# An antibody Fv against a haloarchaeal DUF7344 protein

A surface that mixes carboxylates with exposed nonpolar groups poses a double problem: a binder must cover the greasy parts without stranding the charges away from water. The target, a DUF7344 domain-containing protein from Haloarculaceae, presented such a surface across its helices, strands and loops. All structures and outcomes described here were computed, and none was measured.

Target sequence, possibly one domain of the protein: MERDDEGLTEDRIFTLLSMGRRRELLRAVDRLGGEATVGDVTNEIVTGEHGTDAGARARKTVYVSLHQTHLPRLVESGALVHDVHEKTVHLTERGDVLLAYLRFDPTAERAGLLSRVLRPGGRNRAK

Starting Fv: VH: EVQLQQSGTVLARPGTSVKMSCKASGYIFRVYSIHWVKQRPGQGLEWIGSIFTYNGNTNYKQKFKGKAKLTAVTSASTAYMEVNSLTNEDSAVYYCTRSPRGSSLAYWGQGTLVTVSA VL: DIQMTQTTSSLSASLGDRVTIGCRASQDVKFLLNWYQQKPDGAVRLLIYYISQLQSGVPSRFSGSGSGTHFSLTISNLEQEDIGTYFCHQVFSGRQTFGSGTKLEIK

Predicted complex (target, then binder):
Amino acid sequence: MERDDEGLTEDRIFTLLSMGRRRELLRAVDRLGGEATVGDVTNEIVTGEHGTDAGARARKTVYVSLHQTHLPRLVESGALVHDVHEKTVHLTERGDVLLAYLRFDPTAERAGLLSRVLRPGGRNRAK
Amino acid sequence: EVQLQQSGTVLARPGTSVKMSCKASGYIFRVYSIHWVKQRPGQGLEWIGSIFTYNGNTNYKQKFKGKAKLTAVTSASTAYMEVNSLTNEDSAVYYCTRSPRGSSLAYWGQGTLVTVSA
Amino acid sequence: DIQMTQTTSSLSASLGDRVTIGCRASQDVKFLLNWYQQKPDGAVRLLIYYISQLQSGVPSRFSGSGSGTHFSLTISNLEQEDIGTYFCHQVFSGRQTFGSGTKLEIK
């Protein structure tokens, strides 16, 4: 029996980070200070994709994608905590680890091995 | 300001159990895990395990499974560790700790000294 | 579990020296390697996280480096307050481990 508490294995980390929308969700919560409403996160992502001129349809598309798919996956993993009553999300320690993977500089490691591990869909092949 | 206040020194007999506490303040308790670390006199730091206070999920170093039990009461912002079947090898200082960045242990309690004497 | 080895258990140095403390992991821990200082009174503080990132409030004379399985903590211009025991710590696996520690004393 290897896992007690659904801690993040490296395979789970790269699976969670394989989707661009989940990476954007994590980054948006982080930029907003580690705690934000789902609405503010949605607006942050929309602004990054479409600029400040994005319409209601763009916002709705992003909101639905987050709410139905990506937020539940990150909450289930423990990377975010979702307060459904206050409609807020909170970055956790595990979420912070995922963010660290996104900004890790592979030139401090053998770049080829770490780069493949950090690519969407990639697996850790080191060791 | 983040603070982790631990319960006081325990003098215990072999074969008994001890339950110690770690009261947190200055942050949203349920968002962060609490980790526990053991240090025997003159020895290094040894990670015992952690509890994710949002859902109660625990993770233990193999040697502490069944030996230590981690719990939390979110309404009291308090984490607990119980160590059972005490022996002299359990005489140590026990720290609770929390990190704001991944698993880094940036905030430490003052430690709880447990002395087991036959 | 991942073994973290600090082969130097104690080290004596003079004020103003440059001191390097080593740490080896039994397997690749990627960038998930931290350094802590424990003062003689038992207080523990984080110095370096993720190999080389300096924790807020830690003097810049502390630095970290390394990759894969080989890591170092360097203290430049050693000061009296740097007395203590230094631990590396891997957080790559869910079952974290500390190195055995390197005690630093001033001659």
């Amino acid at each position: 029996m290897e896992r007690d508490d659904e801690g993040l294995t490296e395979d789970r980390i790269f699976t969670l980070l394989s989707m661009g929308r989940r990476r954007e969700l994590l980054r948006a919560v982080d930029r907003l200070g580690g705690e934000a409403t789902v609405g503010d996160v949605t607006n942050e992502i929309v602004t990054g994709e479409h600029g400040t001129d994005a319409g209601a349809r763009a916002r709705k598309t992003v909101y639905v994608s987050l709410h139905q798919t990506h937020l539940p996956r990150l909450v289930e993993s423990g990377a975010l905590v979702h307060d459904v009553h206050e409609k807020t999300v909170h970055l956790t320690e595990r979420g912070d680890v995922l963010l660290a993977y996104l900004r890790f500089d592979p030139t401090a490691e053998r770049a080829g091995l770490l780069s493949r591990v950090l690519r969407p869909g990639g697996r850790n092949r080191a060791k | 300001e983040v603070q982790l206040q631990q319960s006081g020194t325990v003098l215990a007999r072999p074969g008994t159990s001890v339950k110690m506490s770690c009261k947190a303040s200055g942050y949203i308790f349920r968002v962060y895990s609490i980790h526990w670390v053991k240090q025997r006199p003159g020895q290094g730091l040894e990670w015992i395990g952690s509890i994710f206070t949002y859902n109660g999920n625990t993770n233990y170093k193999q040697k502490f499974k069944g030996k230590a039990k981690l719990t939390a009461v979110t309404s009291a912002s308090t984490a607990y560790m119980e160590v059972n079947s005490l022996t002299n090898e359990d005489s140590a200082v026990y720290y609770c700790t929390r990190s704001p960045r991944g698993s880094s242990l940036a905030y430490w309690g003052q430690g709880t000294l447990v002395t087991v004497s036959a | 579990d991942i073994q973290m080895t600090q082969t130097t258990s104690s080290l004596s140095a003079s004020l103003g020296d440059r001191v390097t403390i080593g740490c080896r992991a039994s397997q690749d821990v990627k960038f998930l390697l931290n350094w802590y200082q424990q003062k003689p009174d038992g207080a523990v503080r984080l110095l370096i996280y993720y190999i080389s990132q300096l924790q807020s409030g830690v003097p810049s004379r502390f630095s970290g480096s390394g990759s894969g399985t080989h890591f170092s903590l360097t203290i430049s211009n050693l000061e009296q307050e740097d007395i203590g025991t230094y631990f590396c710590h891997q957080v790559f696996s869910g079952r974290q481990t500390f190195g055995s520690g390197t005690k630093l004393e001033i001659k």

Numbering runs sequentially along each chain, without an antibody scheme. At the start, VH R30, V31, F52 and Y54 met target D83, H90, T92 and V81, respectively. VH N59 lay against target D5 and VH R101 against target D96, while VL F31 and Y50 shared the helical patch around target A100. The starting Fv was the first running best, and each design was made from the running best of the time and compared with it.

## Design 1: VL Q96W

VL Q96, in CDR-L3, had no stable contact with the target. With tryptophan there, the modelled interface was essentially unchanged, and the edit was dropped. The indole only grazed target E93. In a shifted pose, VL L32 and F92 took over contacts with target A100 and Y101 from VL F31, apparently an even trade.

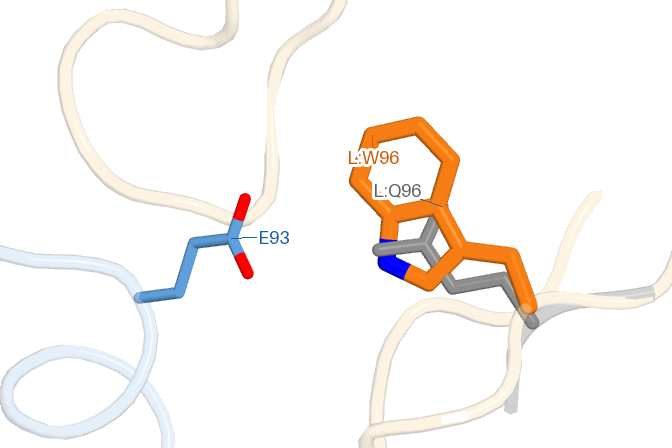
VL Q96W near target E93, with the old binder overlaid on the new pose; in close-ups the old side chain is gray, the new one orange and the target's residues blue. The close-ups each come from a single predicted structure, whose polar contacts are dashed; the text counts only contacts that most of the models share.

## Design 2: VH R30M

VH R30, in CDR-H1, formed a salt bridge with target D83. Methionine left the modelled interface about level and was not retained. The pose moved, and M30 rested against target V81 and D83. Packing, along with new contacts elsewhere, seemed to compensate for the lost ion pair.

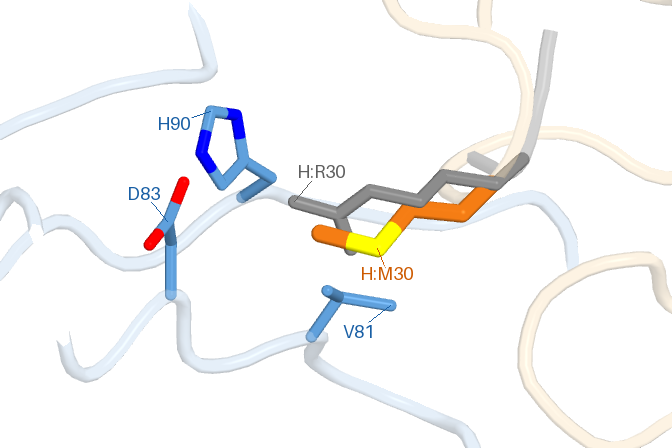
VH R30M beside target V81, D83 and H90.

## Design 3: VH R30S/VL F92L

Serine replaced the same salt-bridging arginine, and leucine replaced VL F92 of CDR-L3, which brushed target Y101. The modelled interface deteriorated, and both edits were discarded. In the altered pose, S30 scarcely reached target V81, and L92 only skimmed target V97 and Y101. Serine may have offered neither arginine's charge nor methionine's packing, but either edit could have been responsible.

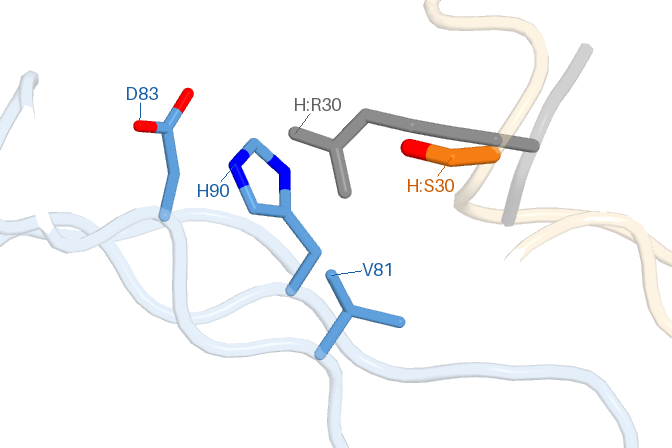
VH R30S with target V81, D83 and H90.

## Design 4: VH R101S

VH R101, in CDR-H3, lay against target D96. Shortening it to serine made the modelled interface worse, so arginine stayed. No reliable pose emerged, leaving no new contacts to interpret. A long cationic side chain plausibly suited this acidic stretch of helix.

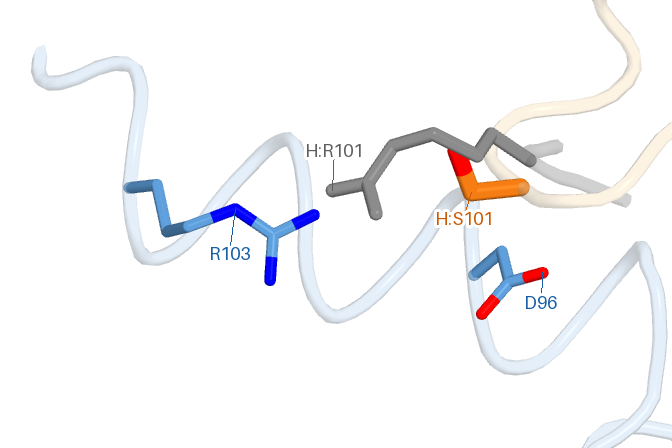
VH R101S with target D96 and R103.

## Design 5: VH R30M/VL G94D

Methionine again replaced the arginine paired with target D83, while aspartate replaced VL G94, a CDR-L3 residue with no lasting contact. The modelled interface improved, and this became the running best.

M30 again met target V81 and D83, and VL D94 touched target G7 and formed a salt bridge with target R94. As the pose shifted, VL Q53 and Q96 gained hydrogen bonds to target R103 and E93, respectively. Since R30M alone had been neutral, the aspartate probably made the difference, through its ion pair or the accompanying repositioning.

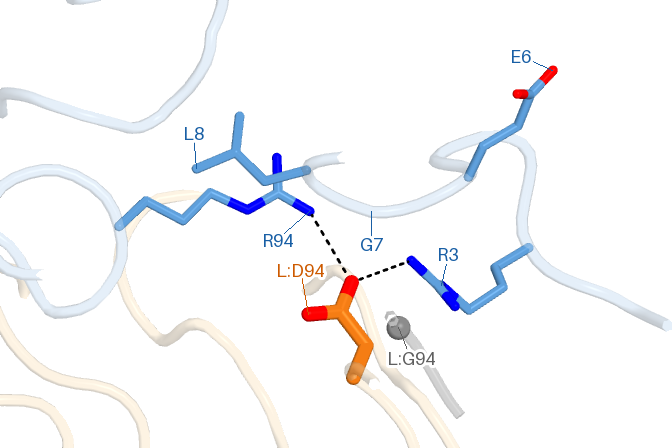
VL G94D among target R3, E6, G7, L8 and R94.

## Design 6: VH F52D

The ring of VH F52, in CDR-H2, covered target V81 and T92. On its exchange for aspartate, the modelled interface deteriorated sharply, and the edit was rejected. D52 paired with target R3 in a displaced pose, but VH Y54 left target V81 and VL D94 lost its salt bridge. The new ion pair was evidently a poor substitute for nonpolar cover on this patch.

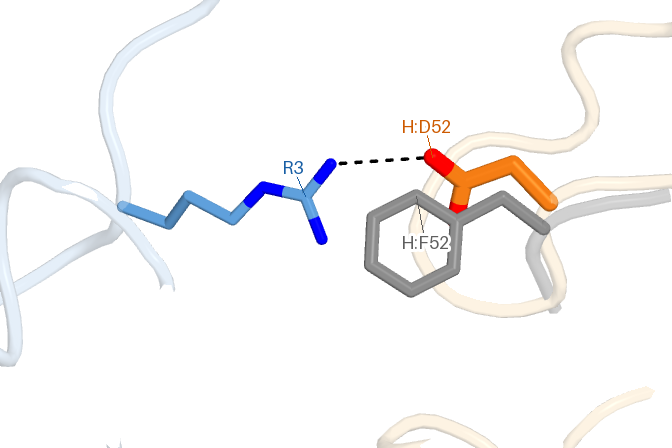
VH F52D and target R3, with the old binder overlaid on the new pose.

## Design 7: VH I28K

VH I28, in CDR-H1, made only glancing contact with target E35 and H90. Lysine improved the modelled interface and was carried into the running best. It lay along target D83 and H90 and formed salt bridges with target D83 and E86, although VL Q96 lost its hydrogen bond. The flexible cation likely suited these neighbouring carboxylates, restoring the partner that D83 had lost with R30M.

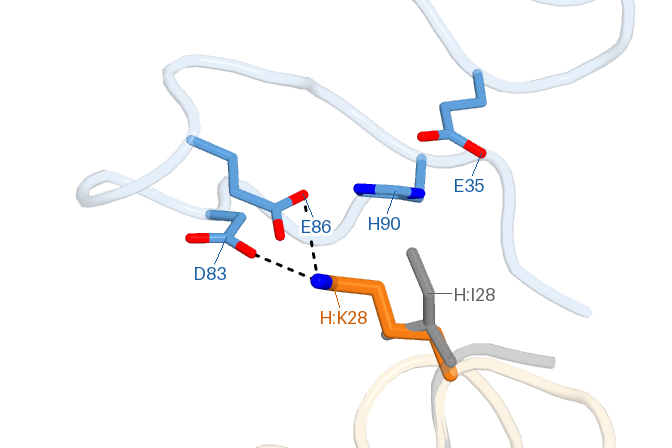
VH I28K among target E35, D83, E86 and H90.

## Design 8: VH S99G/P100G

In CDR-H3, VH S99 touched and hydrogen-bonded to target E93, whereas VH P100 had no persistent contact. Making both glycine produced a better modelled interface and a new running best.

The glycines themselves hardly touched target E93. Instead, VH S33 gained a backbone hydrogen bond to it, and VL Y50 settled against target D96 and bonded to its backbone. The VL D94 salt bridge disappeared. A more pliable loop may have let its neighbours seat better, though neither glycine was introduced alone.

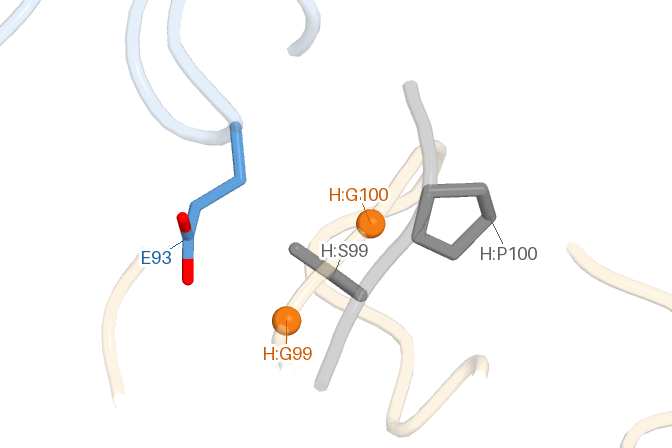
VH S99G/P100G beside target E93.

## Design 9: VL K30S/Y50K

VL K30, in CDR-L1, formed a salt bridge with target E10. VL Y50, in CDR-L2, lay over target D96, A100 and F104, hydrogen-bonding to D96 and to the backbone of D96 and V97. With serine and lysine in their respective places, the modelled interface deteriorated, and neither edit was kept.

S30 merely brushed target A100 and R103, while K50 paired with target D30 in a changed pose. That bridge apparently could not replace both the earlier ion pair and tyrosine's combination of ring and hydroxyl.

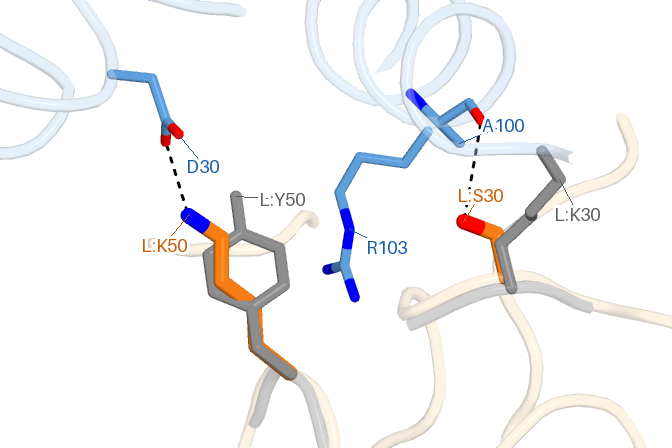
VL K30S/Y50K with target D30, A100 and R103, the old binder overlaid on the new pose.

## Design 10: VH G56L/G99Y

VH G56, in CDR-H2, made no regular contact, and VH G99 just reached target E93. Leucine and tyrosine at these positions neither improved nor worsened the modelled interface appreciably, so the running best stood.

L56 stayed clear of the target. Y99 packed along target L91, T92, E93 and D96, hydrogen-bonding to D96 and the T92 backbone. However, the pose shifted, taking VH K28 off target E86 and H90 and VH M30 off target V81. Gains and losses seem to have cancelled.

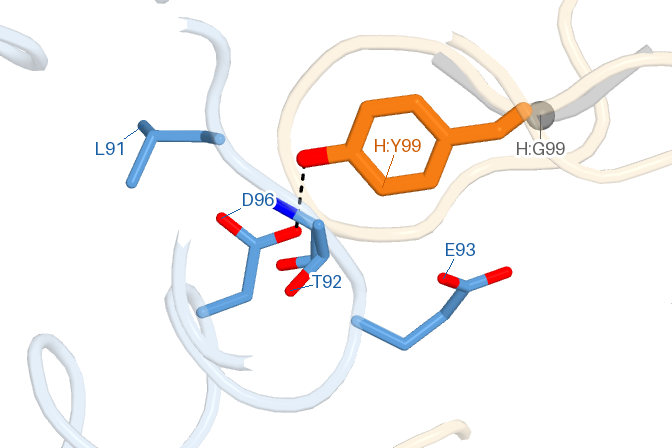
VH G99Y with target L91, T92, E93 and D96, the old binder overlaid on the new pose.

## Design 11: VH G56W/VL F31M

Tryptophan replaced the uninvolved VH G56, and methionine replaced VL F31 of CDR-L1, which spanned target A100, Y101 and F104. The result was a poorer modelled interface, and the pair was set aside. W56 grazed target E2, M31 kept target Y101 and F104 but missed A100, and VH F52 lost touch with target G78. A ring may cover the helical patch better, although the tryptophan could also have been at fault.

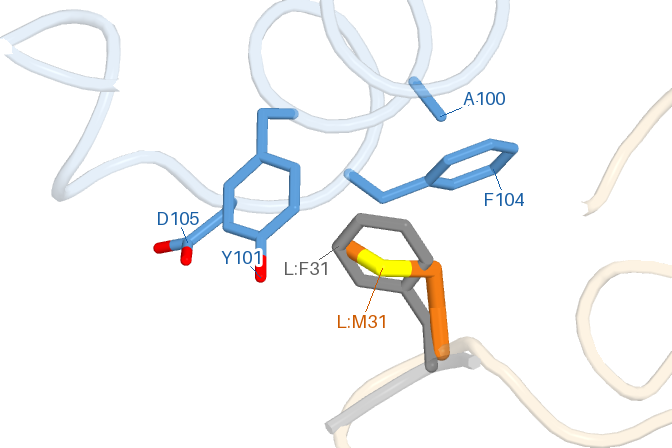
VL F31M against target A100, Y101, F104 and D105.

## Design 12: VH V31Y/R101K

VH V31, in CDR-H1, sat against target H90 and T92, and VH R101 against target D96. The modelled interface worsened with tyrosine and lysine, which were not carried forward. K101 still met target D96, and Y31 lay on target V81 and H90, but VH K28 lost its salt bridges. The bulky ring may have disturbed CDR-H1, though a cost from the lysine could not be excluded.

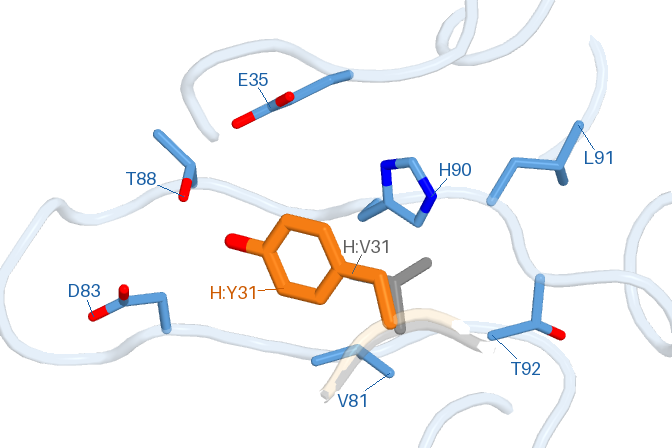
VH V31Y among target E35, V81, D83, T88, H90, L91 and T92.

## Design 13: VH G99S/VL K30G

VH G99, lightly touching target E93, reverted to serine, while VL K30, the partner of target E10, became glycine. Together they degraded the modelled interface and were abandoned. S99 regained its hydrogen bond to target E93, but G30 held no contact, and the backbone bonds from VH S33 and G102 to target E93 and D96 vanished. The missing charge, the altered loop or both could account for the decline.

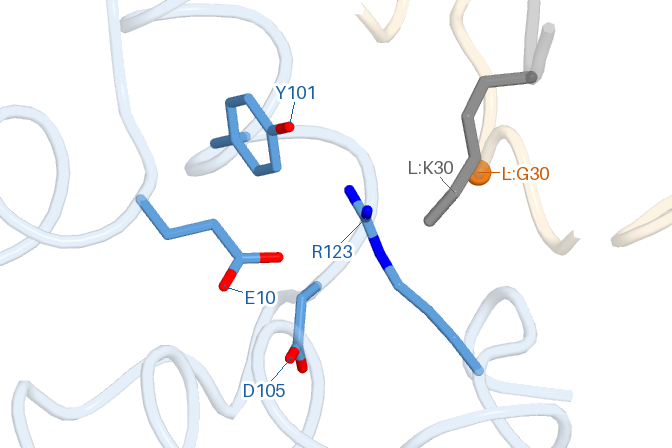
VL K30G with target E10, Y101, D105 and R123.

## Design 14: VH G99L

This time the slight contact between VH G99 and target E93 was the only one edited. Leucine caused the modelled interface to deteriorate, so glycine remained. L99 pressed against target T92 and E93, and the shifted pose cost VH K28 and M30 the same contacts as in design 10. Leucine probably imposed a similar displacement without tyrosine's compensating hydrogen bonds.

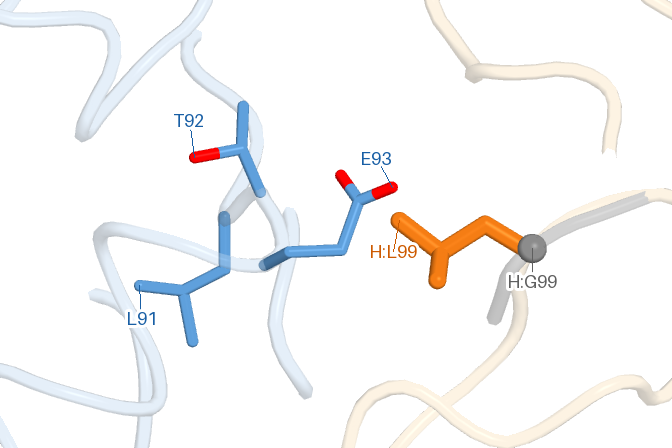
VH G99L with target L91, T92 and E93, the old binder overlaid on the new pose.

## Design 15: VH S33P/F52K

VH S33, in CDR-H1, made a backbone hydrogen bond to target E93, and VH F52 covered target G78, V81 and T92. With proline and lysine, the modelled interface became far worse, and both were rejected. P33, lacking an amide hydrogen, simply rested against target E93. K52 paired with target D5 but came close to the like charge of target R94. Loss of the ring was a likely contributor, as in design 6, though proline may have added to it.

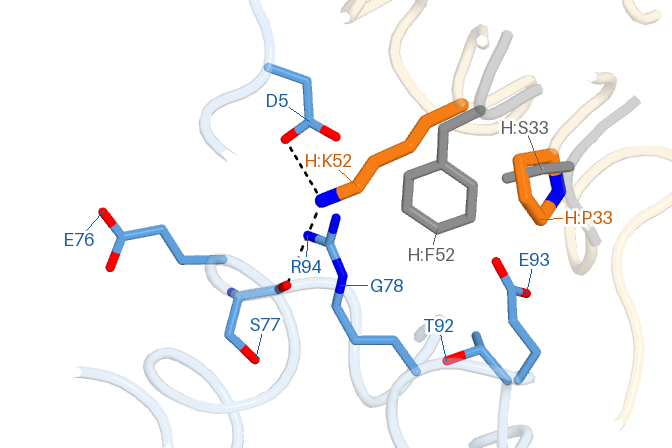
VH S33P/F52K amid target D5, E76, S77, G78, T92, E93 and R94.

## Design 16: VH S33N/S103H

Asparagine replaced VH S33, with its backbone bond to target E93, and histidine replaced VH S103 of CDR-H3, which skimmed target E93 and V97. The modelled interface held steady, leaving the running best in place. N33 only packed against target E93, while H103 hydrogen-bonded to it and also met target R94 and V97. These gains may have been offset by the lost backbone bonds at VH 33 and between VL Y50 and target V97.

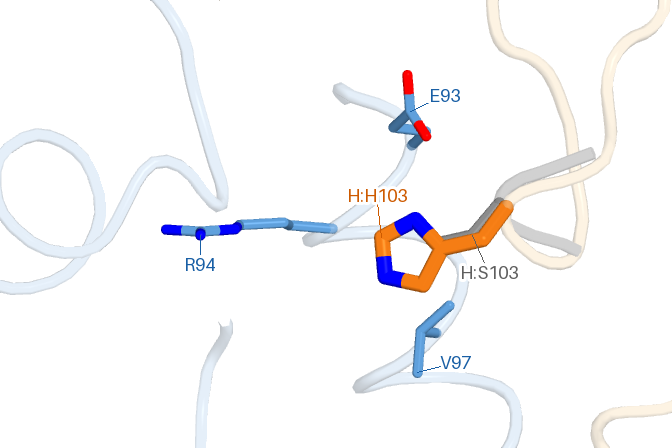
VH S103H beside target E93, R94 and V97.

## The resulting Fv

Design 8 was the overall best, carrying VH I28K/R30M/S99G/P100G and VL G94D. Its modelled interface was confidently predicted and greatly improved over the start.

Final sequence: VH: EVQLQQSGTVLARPGTSVKMSCKASGYKFMVYSIHWVKQRPGQGLEWIGSIFTYNGNTNYKQKFKGKAKLTAVTSASTAYMEVNSLTNEDSAVYYCTRGGRGSSLAYWGQGTLVTVSA VL: DIQMTQTTSSLSASLGDRVTIGCRASQDVKFLLNWYQQKPDGAVRLLIYYISQLQSGVPSRFSGSGSGTHFSLTISNLEQEDIGTYFCHQVFSDRQTFGSGTKLEIK

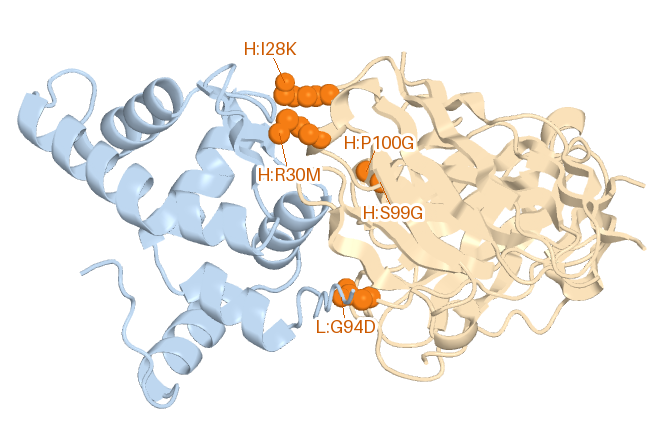
The whole final complex, with the target pale blue, the binder pale orange and side chains that differ from the start as orange spheres.

## What this target wants from a binder

The predictions favored nonpolar cover flanked by well-placed cations. The clearest single-edit evidence supported an aromatic ring at VH 52 over target G78, V81 and T92, lysine at VH 28 beside target D83 and E86, and a long basic side chain at VH 101 against target D96. VH M30, V31 and Y54 completed the packing around the target's strands.

On the helical side, the predictions favored keeping VL F31 and Y50 over target A100 and F104, and VL K30 opposite target E10, although these were only changed in paired edits. They also favored glycines at VH 99 and 100, which accompanied backbone hydrogen bonding to target E93 and D96. Aspartate at VL 94 helped when introduced, but ended without its salt bridge and near the like charge of target D5, so its final value was uncertain.

The changes to avoid, by these predictions, were trading a well-seated ring for a charge, cutting VH 101 down to serine, and adding bulk at VH 99 without hydrogen bonds to offset it. New contacts tended to pay off when the established packing survived.